# A helix and a strand against a DUF1643 protein

We begin with an 84-residue minibinder set against a DUF1643 domain-containing protein from Actinomycetes.

The target: MARDAVLSPDGVYRYSLHREWCTGFFRPRWVTFVMLNPSTADAVHDDPTIRRCVAFAKALGGTGLAVVNLYAIRATPPAEAMAATDPVGPRNDHYLAMFLDMAARYDFPIIAAWGAHAQPDRVAQVLAMPGADRFTALGLTKSGAPRHPLYLPGGARPSPWPAAVGERR

The starting design: MSMSREDAEDLYDKEEFIYIKFFFLMMRREALENGERVTRTTPFSASSLKGLNPSDPEFRELLRKLLEEAEEDEEEFRRRRRRR

Folding the sequences together gives this model.
């Protein structure tokens, strides 16, 4: 399995994480998760969240996984991430835009999974990016936010998110 | 013309594979130019690229760059193993 990540020079931010489990010649299909902020996982170490994302990506027919985040700051508790001076990170929108563009170009699945703690203004910024109309979610919190992968049943299926007009009627 | 859908799809899969690998290479090069850290557990492998022969000159050039990058990466990982 190929494993890589892009971090800021001081390691405070993780802008992207990628896994690729298919070998040889294959048609790439990255399942892209957009989560709240990175855990401590990097190129070498997977945590429970990344292992869960890999399992979902495989179940969706993916050859690999891409992980990008609303906030690039590496923090375990979401409240700590939100309290940082610059939780987004100076290059995060660049990496978000690149992965959304690739997913749109090659019809890769894009899964929102950032939970209920994201700031509404930040969510709006990301949803305004090119390719963001292709977001899906595997499940929702009580408040309607896209649920974090650790809190989803293994059989969860993606559906358009935000829900289109009429799907809630 | 007798080109099957399967032959056309196989052709597109080769160019698509090359392009996606090249895009990832360029993203990585740009990250390094901006001082970002690109961490990896394995070298960028050329094994799936060897023997591909796209007819489009643009994709032949992309393939050449990818193979060059793979050789540089494999050498870098060998140097890491020799340093103790």
């Amino acid at each position: 399995m190929a494993r890589d990540a892009v971090l800021s020079p001081d390691g405070v931010y993780r802008y992207s994480l990628h896994r690729e489990w298919c070998t040889g010649f294959f048609r790439p299909r990255w399942v892209t998760f957009v989560m709240l902020n990175p855990s401590t996982a990097d190129a070498v170490h997977d945590d429970p969240t990344i292992r869960r994302c890999v399992a979902f990506a495989k179940a969706l027919g993916g050859t690999g996984l891409a992980v990008v985040n609303l906030y690039a700051i590496r923090a375990t508790p979401p409240a700590e991430a939100m309290a940082a001076t610059d939780p987004v990170g100076p290059r995060n929108d660049h990496y978000l835009a690149m992965f959304l563009d690739m997913a749109a170009r090659y019809d890769f699945p894009i899964i929102a999974a950032w939970g209920a703690h994201a700031q509404p203004d930040r969510v709006a910024q990301v949803l305004a990016m090119p390719g963001a109309d292709r977001f899906t979610a595997l499940g929702l919190t009580k408040s309607g936010a896209p649920r974090h992968p650790l809190y989803l049943p293994g059989g969860a299926r993606p559906s358009p998110w935000p829900a289109a007009v009429g799907e809630r009627r | 013309m007798s080109m099957s859908r399967e032959d056309a799809e196989d052709l597109y899969d080769k160019e698509e594979f090359i392009y996606i690998k090249f895009f990832f290479l360029m993203m990585r090069r740009e990250a390094l130019e901006n001082g970002e850290r690109v961490t990896r557990t394995t070298p960028f492998s050329a094994s799936s690229l060897k023997g591909l022969n796209p007819s489009d000159p643009e994709f032949r050039e992309l393939l050449r760059k990818l193979l060059e990058e793979a050789e540089e990466d494999e050498e870098e990982f060998r140097r890491r193993r020799r340093r103790r």

The binder's first helix lies along the target's Phe25–Pro28 loop and the helix spanning His94 to Tyr106. A connecting loop then leads into a short strand, which pairs backbone to backbone with the target around Ala5 and Leu7.

Every structure and outcome you will hear about is computed, and none comes from an experiment. Each variant is compared with the baseline, the best design so far. Substitutions are always in the binder.

## The helix and its connecting loop

We start with Phe23→Ile + Phe24→Lys + Glu36→Asp. Phe23 rests on the target's Met98 and Met102, and Phe24 on Asp4 and His18. Glu36 lies against Leu7 and Tyr15, forms a salt bridge with Arg91 and hydrogen-bonds to Tyr95. Built into the starting design, the trio is predicted to loosen binding greatly. No reliable pose emerges. Lost aromatic surface and a shorter acid are both plausible causes, and we cannot separate them.

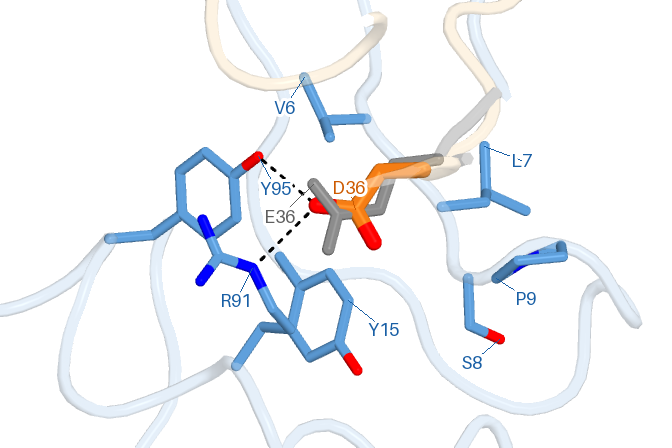
Glu36→Asp near the target's Leu7, Tyr15, Arg91 and Tyr95, with the old side chain gray, the new one orange and target residues blue. The close-ups each come from a single predicted structure, whose polar contacts are dashed; the text goes by what most predictions agree on, which may be fewer bonds.

Now take Glu36→Tyr alone, at that same site between the target's Arg91 and Tyr95. It is a large predicted loss for binding, again without a dependable pose. Tyrosine is bulkier and cannot form the salt bridge, so I infer that charge, fit or both matter here.

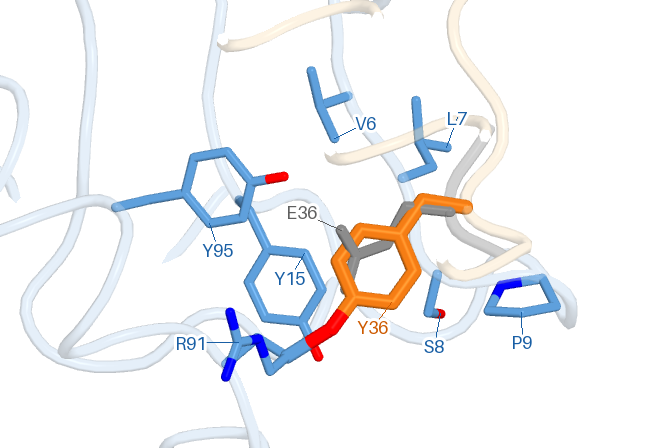
Glu36→Tyr among the target's Leu7, Tyr15, Arg91 and Tyr95.

## Along the helix and strand

Next comes Tyr19→Leu + Met27→Leu + Arg37→Lys. Tyr19 hydrogen-bonds to the target's Arg105 and touches Tyr106, while Met27 covers Tyr95, Met98 and Phe99. Arg37 pairs with the backbone of Leu7 and leans on Pro9. This variant's predicted affinity rises above the baseline, and we carry all three substitutions forward.

Leu19 only grazes Tyr106, and Leu27 stays on Met98 and Phe99. Lys37 keeps the strand pairing and adds a hydrogen bond to Pro9's backbone, while the binder's Phe23 gains contact with Phe99. Leucine may suit that greasy patch because it is less flexible than methionine, but the credit belongs to the set.

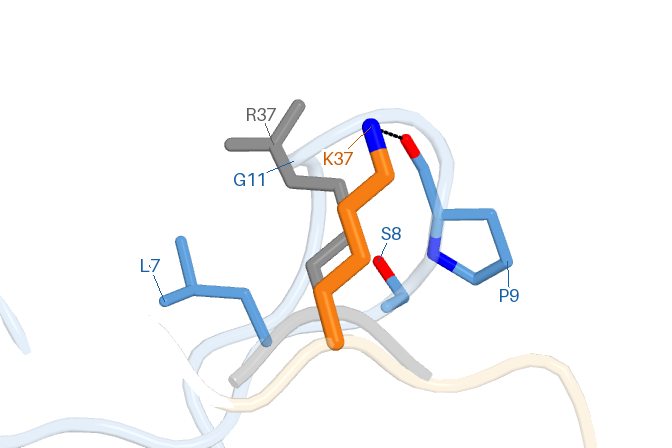
Arg37→Lys beside the target's Leu7, Ser8 and Pro9.

Two residues along the strand, we try Thr39→Asp. The threonine hydrogen-bonds to the backbone of the target's Ala5 through both its own backbone and its side chain. Introduced into the baseline, the substitution tightens predicted binding, so it stays.

Asp39 retains the backbone pairing and now touches Leu7. Farther away, the binder's Ile20 picks up the target's Phe108. A short polar side chain may help the whole binder settle, though the local contacts do not fully explain the gain.

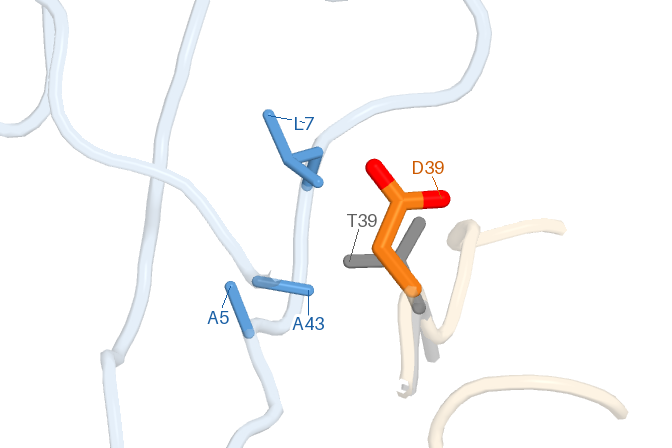
Thr39→Asp with the target's Ala5, Leu7 and Ala43.

Then we have Phe17→Lys + Glu68→Arg. Phe17 sits against the target's Phe25 and Phe26, whereas Glu68, in the second helix, has no lasting contact. The pair is a predicted gain for binding and joins the baseline.

Lys17 lies along Phe25 and Pro28 and hydrogen-bonds to the backbone of Gly24. Lysine can offer a greasy stem to rings and a polar tip to a carbonyl, which may suit this loop. Arg68 stays off the interface, but we cannot exclude an indirect contribution.

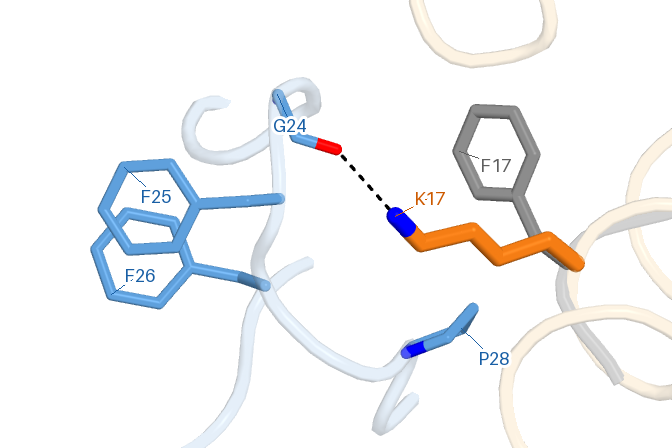
Phe17→Lys against the target's Gly24, Phe25, Phe26 and Pro28.

## The outer helix and the loop beyond the strand

Consider Glu16→Ala + Thr41→Ile. Glu16 forms a salt bridge with the target's Arg27 and touches Tyr106. Thr41 pairs with the backbone of Arg3 and contacts Ala43 and Val44. The variant's computed affinity sinks far below the baseline. Ala16 merely brushes Pro28, and Ile41 holds no steady contact. Anchors in two separate places are gone, and either could be responsible.

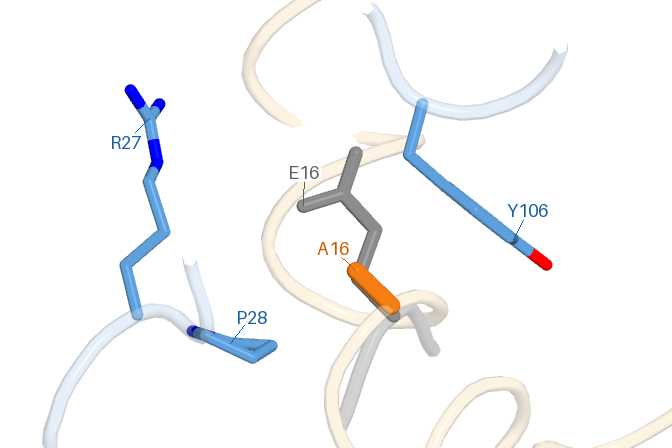
Glu16→Ala near the target's Arg27, Pro28 and Tyr106.

We extend that to Glu16→Ala + Thr41→Ile + Thr42→Gly, where the old Thr42 only skims the target's first three residues. Placed in the baseline, this combination also loosens predicted binding greatly.

This time Ile41 preserves the threonine's contacts, although Gly42 makes none. The Arg27 salt bridge is still missing, and so is the one between the binder's Lys21 and the target's Glu20. Restoring the contacts at position 41 is evidently not enough, which casts suspicion on Ala16.

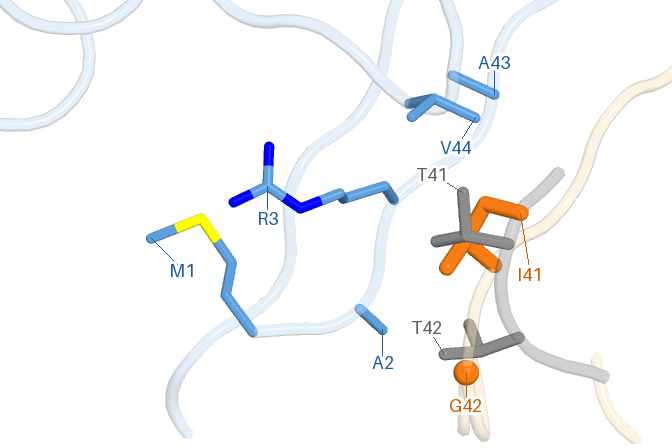
Thr41→Ile + Thr42→Gly near the target's Arg3, Ala43 and Val44.

Now to Ile20→Val + Lys21→Gln + Pro43→Val. Ile20 nestles among the target's Pro28, Tyr106 and Phe108, Lys21 makes that bridge to Glu20, and Pro43 has no regular partner. Together they are a large modelled loss for binding, with no trustworthy pose. Less bulk, a missing charge and a freer loop are all candidate explanations.

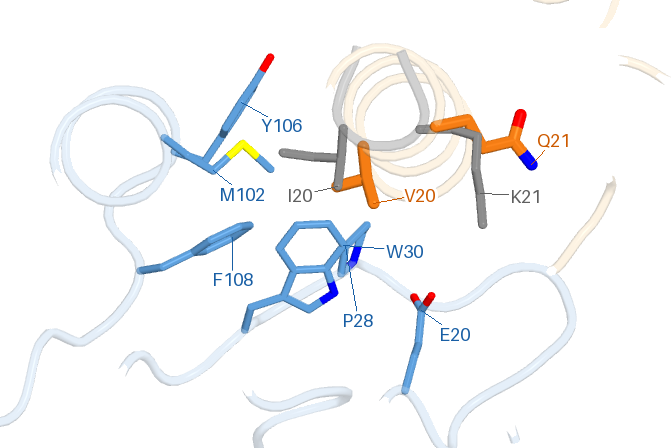
Ile20→Val + Lys21→Gln with the target's Glu20, Pro28, Tyr106 and Phe108.

What about Ile20→Val by itself, in that same hydrophobic niche? Its predicted affinity stays about level with the baseline, and we keep isoleucine. Valine still reaches the target's Pro28, Tyr106 and Phe108, so one carbon seems dispensable. The previous loss therefore probably involves Lys21 or Pro43.

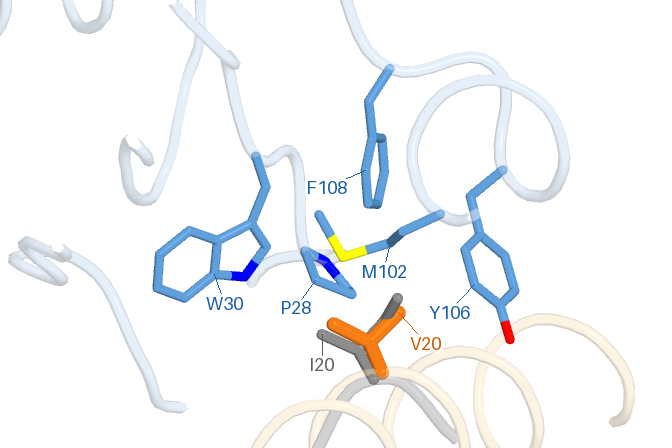
Ile20→Val among the target's Pro28, Tyr106 and Phe108.

## The strand and its surroundings

We turn to Lys17→Trp + Ala31→Val + Lys37→Phe. Lys17 holds the target's Gly24–Pro28 loop, Ala31 lightly touches Val6 and Tyr95, and Lys37 runs beside Leu7 and Pro9. Engineered into the baseline, these are expected to loosen binding sharply, and no convincing pose is found. All three add bulk and two remove positive charge, so crowding or lost polar contacts could be the cause.

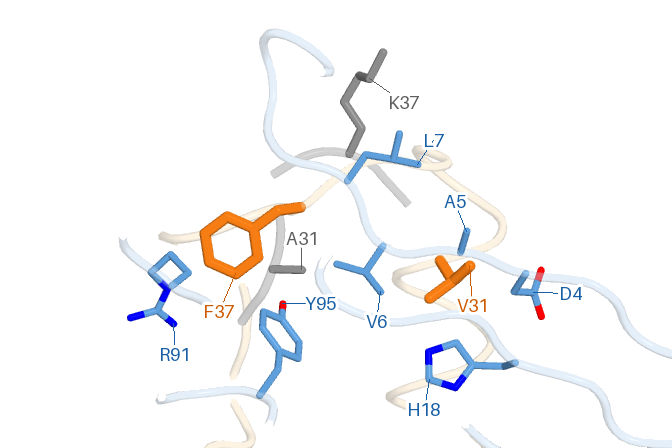
Lys37→Phe + Ala31→Val near the target's Val6, Leu7, Arg91 and Tyr95.

Next is Asp39→Glu + Thr42→Lys + Ser45→Thr. In the current baseline, Asp39 pairs with the target's Ala5, touches Leu7 and hydrogen-bonds to Ala43's backbone, despite the like charge of nearby Asp42. Thr42 is marginal to the interface, and Ser45 has no steady contact. The set is a large predicted loss for binding.

Glu39 keeps Ala5 and Leu7 and remains near Asp42, but loses Ala43. Neither Lys42 nor Thr45 finds a partner. The longer acid may overshoot that hydrogen bond, though its companions could share the blame.

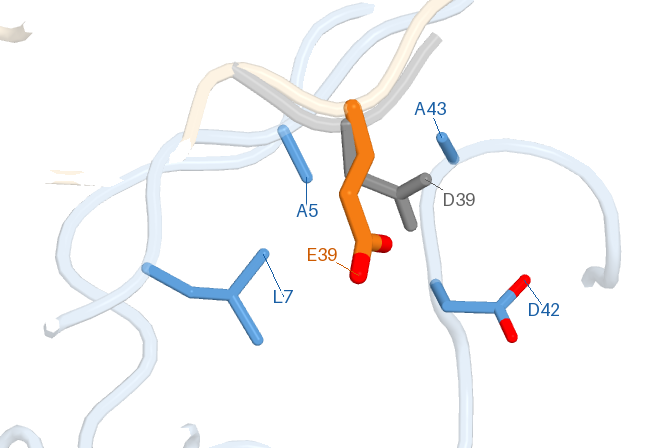
Asp39→Glu with the target's Ala5, Leu7, Asp42 and Ala43.

Here is Pro43→Val on its own, at a loop position with no persistent target contact. Predicted affinity falls far below the baseline, and the pose becomes unreliable. Contacts cannot explain this. Proline restricts the backbone, so it may shape the loop that follows the strand. This substitution could also account for the earlier loss in which it took part.

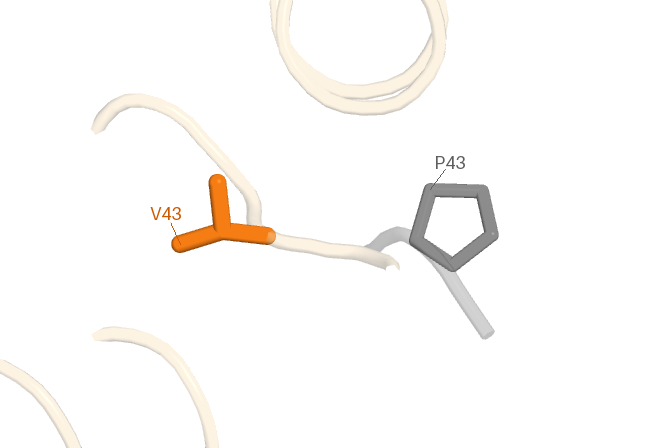
Pro43→Val laid onto the earlier design's pose, with no target residue close enough to draw.

Now combine Glu16→Ala + Ile20→Val + Asp39→Val. The old residues engage the target at Arg27, in the Pro28 niche and around Ala5 and Ala43, respectively. Added to the baseline, they greatly weaken modelled binding.

Ala16 has no salt bridge, Val20 shifts toward Trp30 and Met102, and Val39 keeps only the backbone pairing. The binder's Lys21 also loses its bridge. Since Val20 is tolerated alone, the two missing acids are the likelier causes.

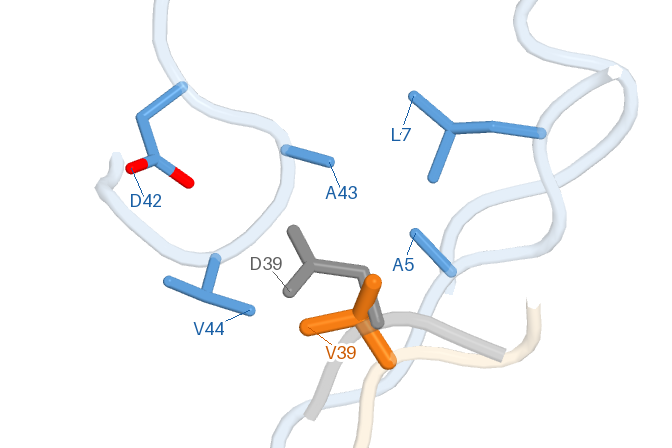
Asp39→Val with the target's Ala5, Leu7, Asp42 and Ala43.

Another variant carries Glu16→Ser + Asn34→His + Ser48→Asp. Glu16 bridges to the target's Arg27, Asn34 rests on Arg91, and Ser48 touches Thr23. This is a large predicted loss for binding.

His34 gains a hydrogen bond to Arg91, but Ser16 settles on Pro28 without a salt bridge, and Asp48 loses contact. The binder's Lys21 bridge and Thr41 backbone pairing disappear too. Every variant lacking Glu16 fares badly, which suggests its charge matters, although it is never replaced alone.

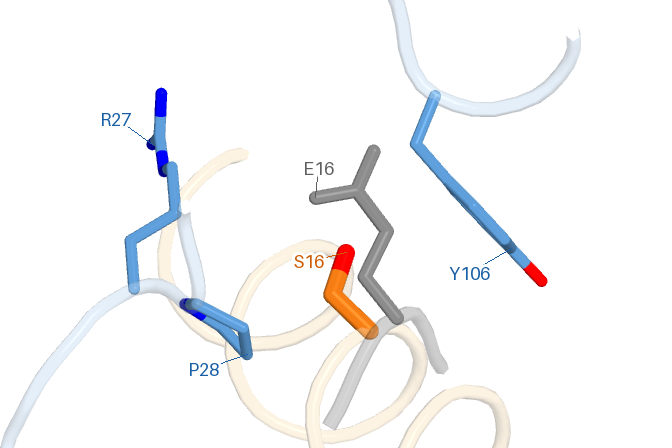
Glu16→Ser near the target's Arg27, Pro28 and Tyr106.

We come to Asp13→Asn + Phe23→Leu + Glu36→Asp. Asp13 touches the target's Arg27, Phe23 covers Met98, Phe99 and Met102, and Glu36 holds Arg91 and Tyr95. Computed affinity drops far below the baseline, and no credible pose results. Aspartate keeps the charge but may lack the reach. However, both variants with Asp36 also replace Phe23, so the cause remains open.

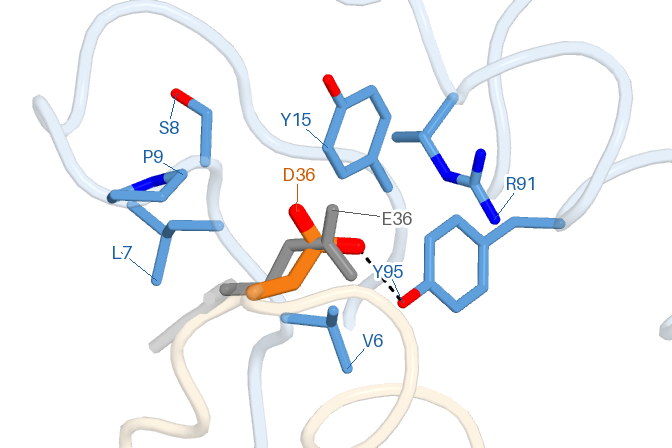
Glu36→Asp beside the target's Val6, Leu7, Tyr15, Arg91 and Tyr95.

## What this target wants

The best design carries Phe17→Lys + Tyr19→Leu + Met27→Leu + Arg37→Lys + Thr39→Asp + Glu68→Arg. It is predicted to bind far better than the starting design, with a confidently modelled interface.

Its sequence: MSMSREDAEDLYDKEEKILIKFFFLMLRREALENGEKVDRTTPFSASSLKGLNPSDPEFRELLRKLLREAEEDEEEFRRRRRRR

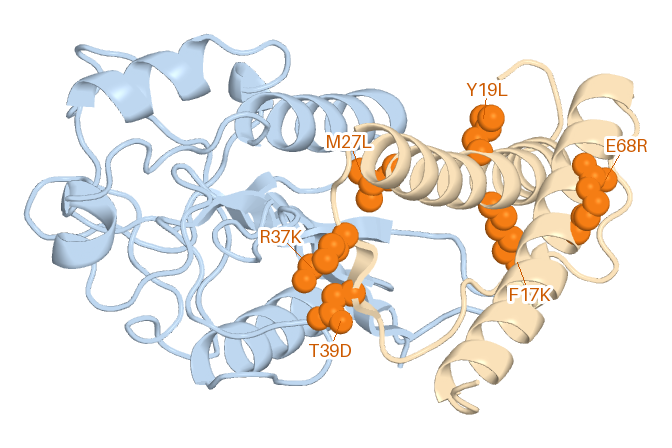
The final complex, with the target pale blue, the binder pale orange and side chains that differ from the start as orange spheres.

The predictions favor a hydrophobic helix face, with the binder's Phe23, Phe24 and Leu27 gathered around the target's Phe99, and isoleucine or valine at position 20 against Pro28. Around that face they favor charged side chains: Glu36 for the target's Arg91 and Tyr95 and, on evidence from combined substitutions, Glu16 for Arg27, Lys21 for Glu20 and Lys17 for the Gly24 loop.

They also favor backbone pairing through binder positions 37, 39 and 41, with a short aspartate at 39 and proline at 43 just beyond. The clearest things to avoid are tyrosine at 36 and valine at 43. Be wary, too, of shrinking Glu16, Phe23 or Glu36, replacing Asp39, or putting bulky rings in place of Lys17 and Lys37.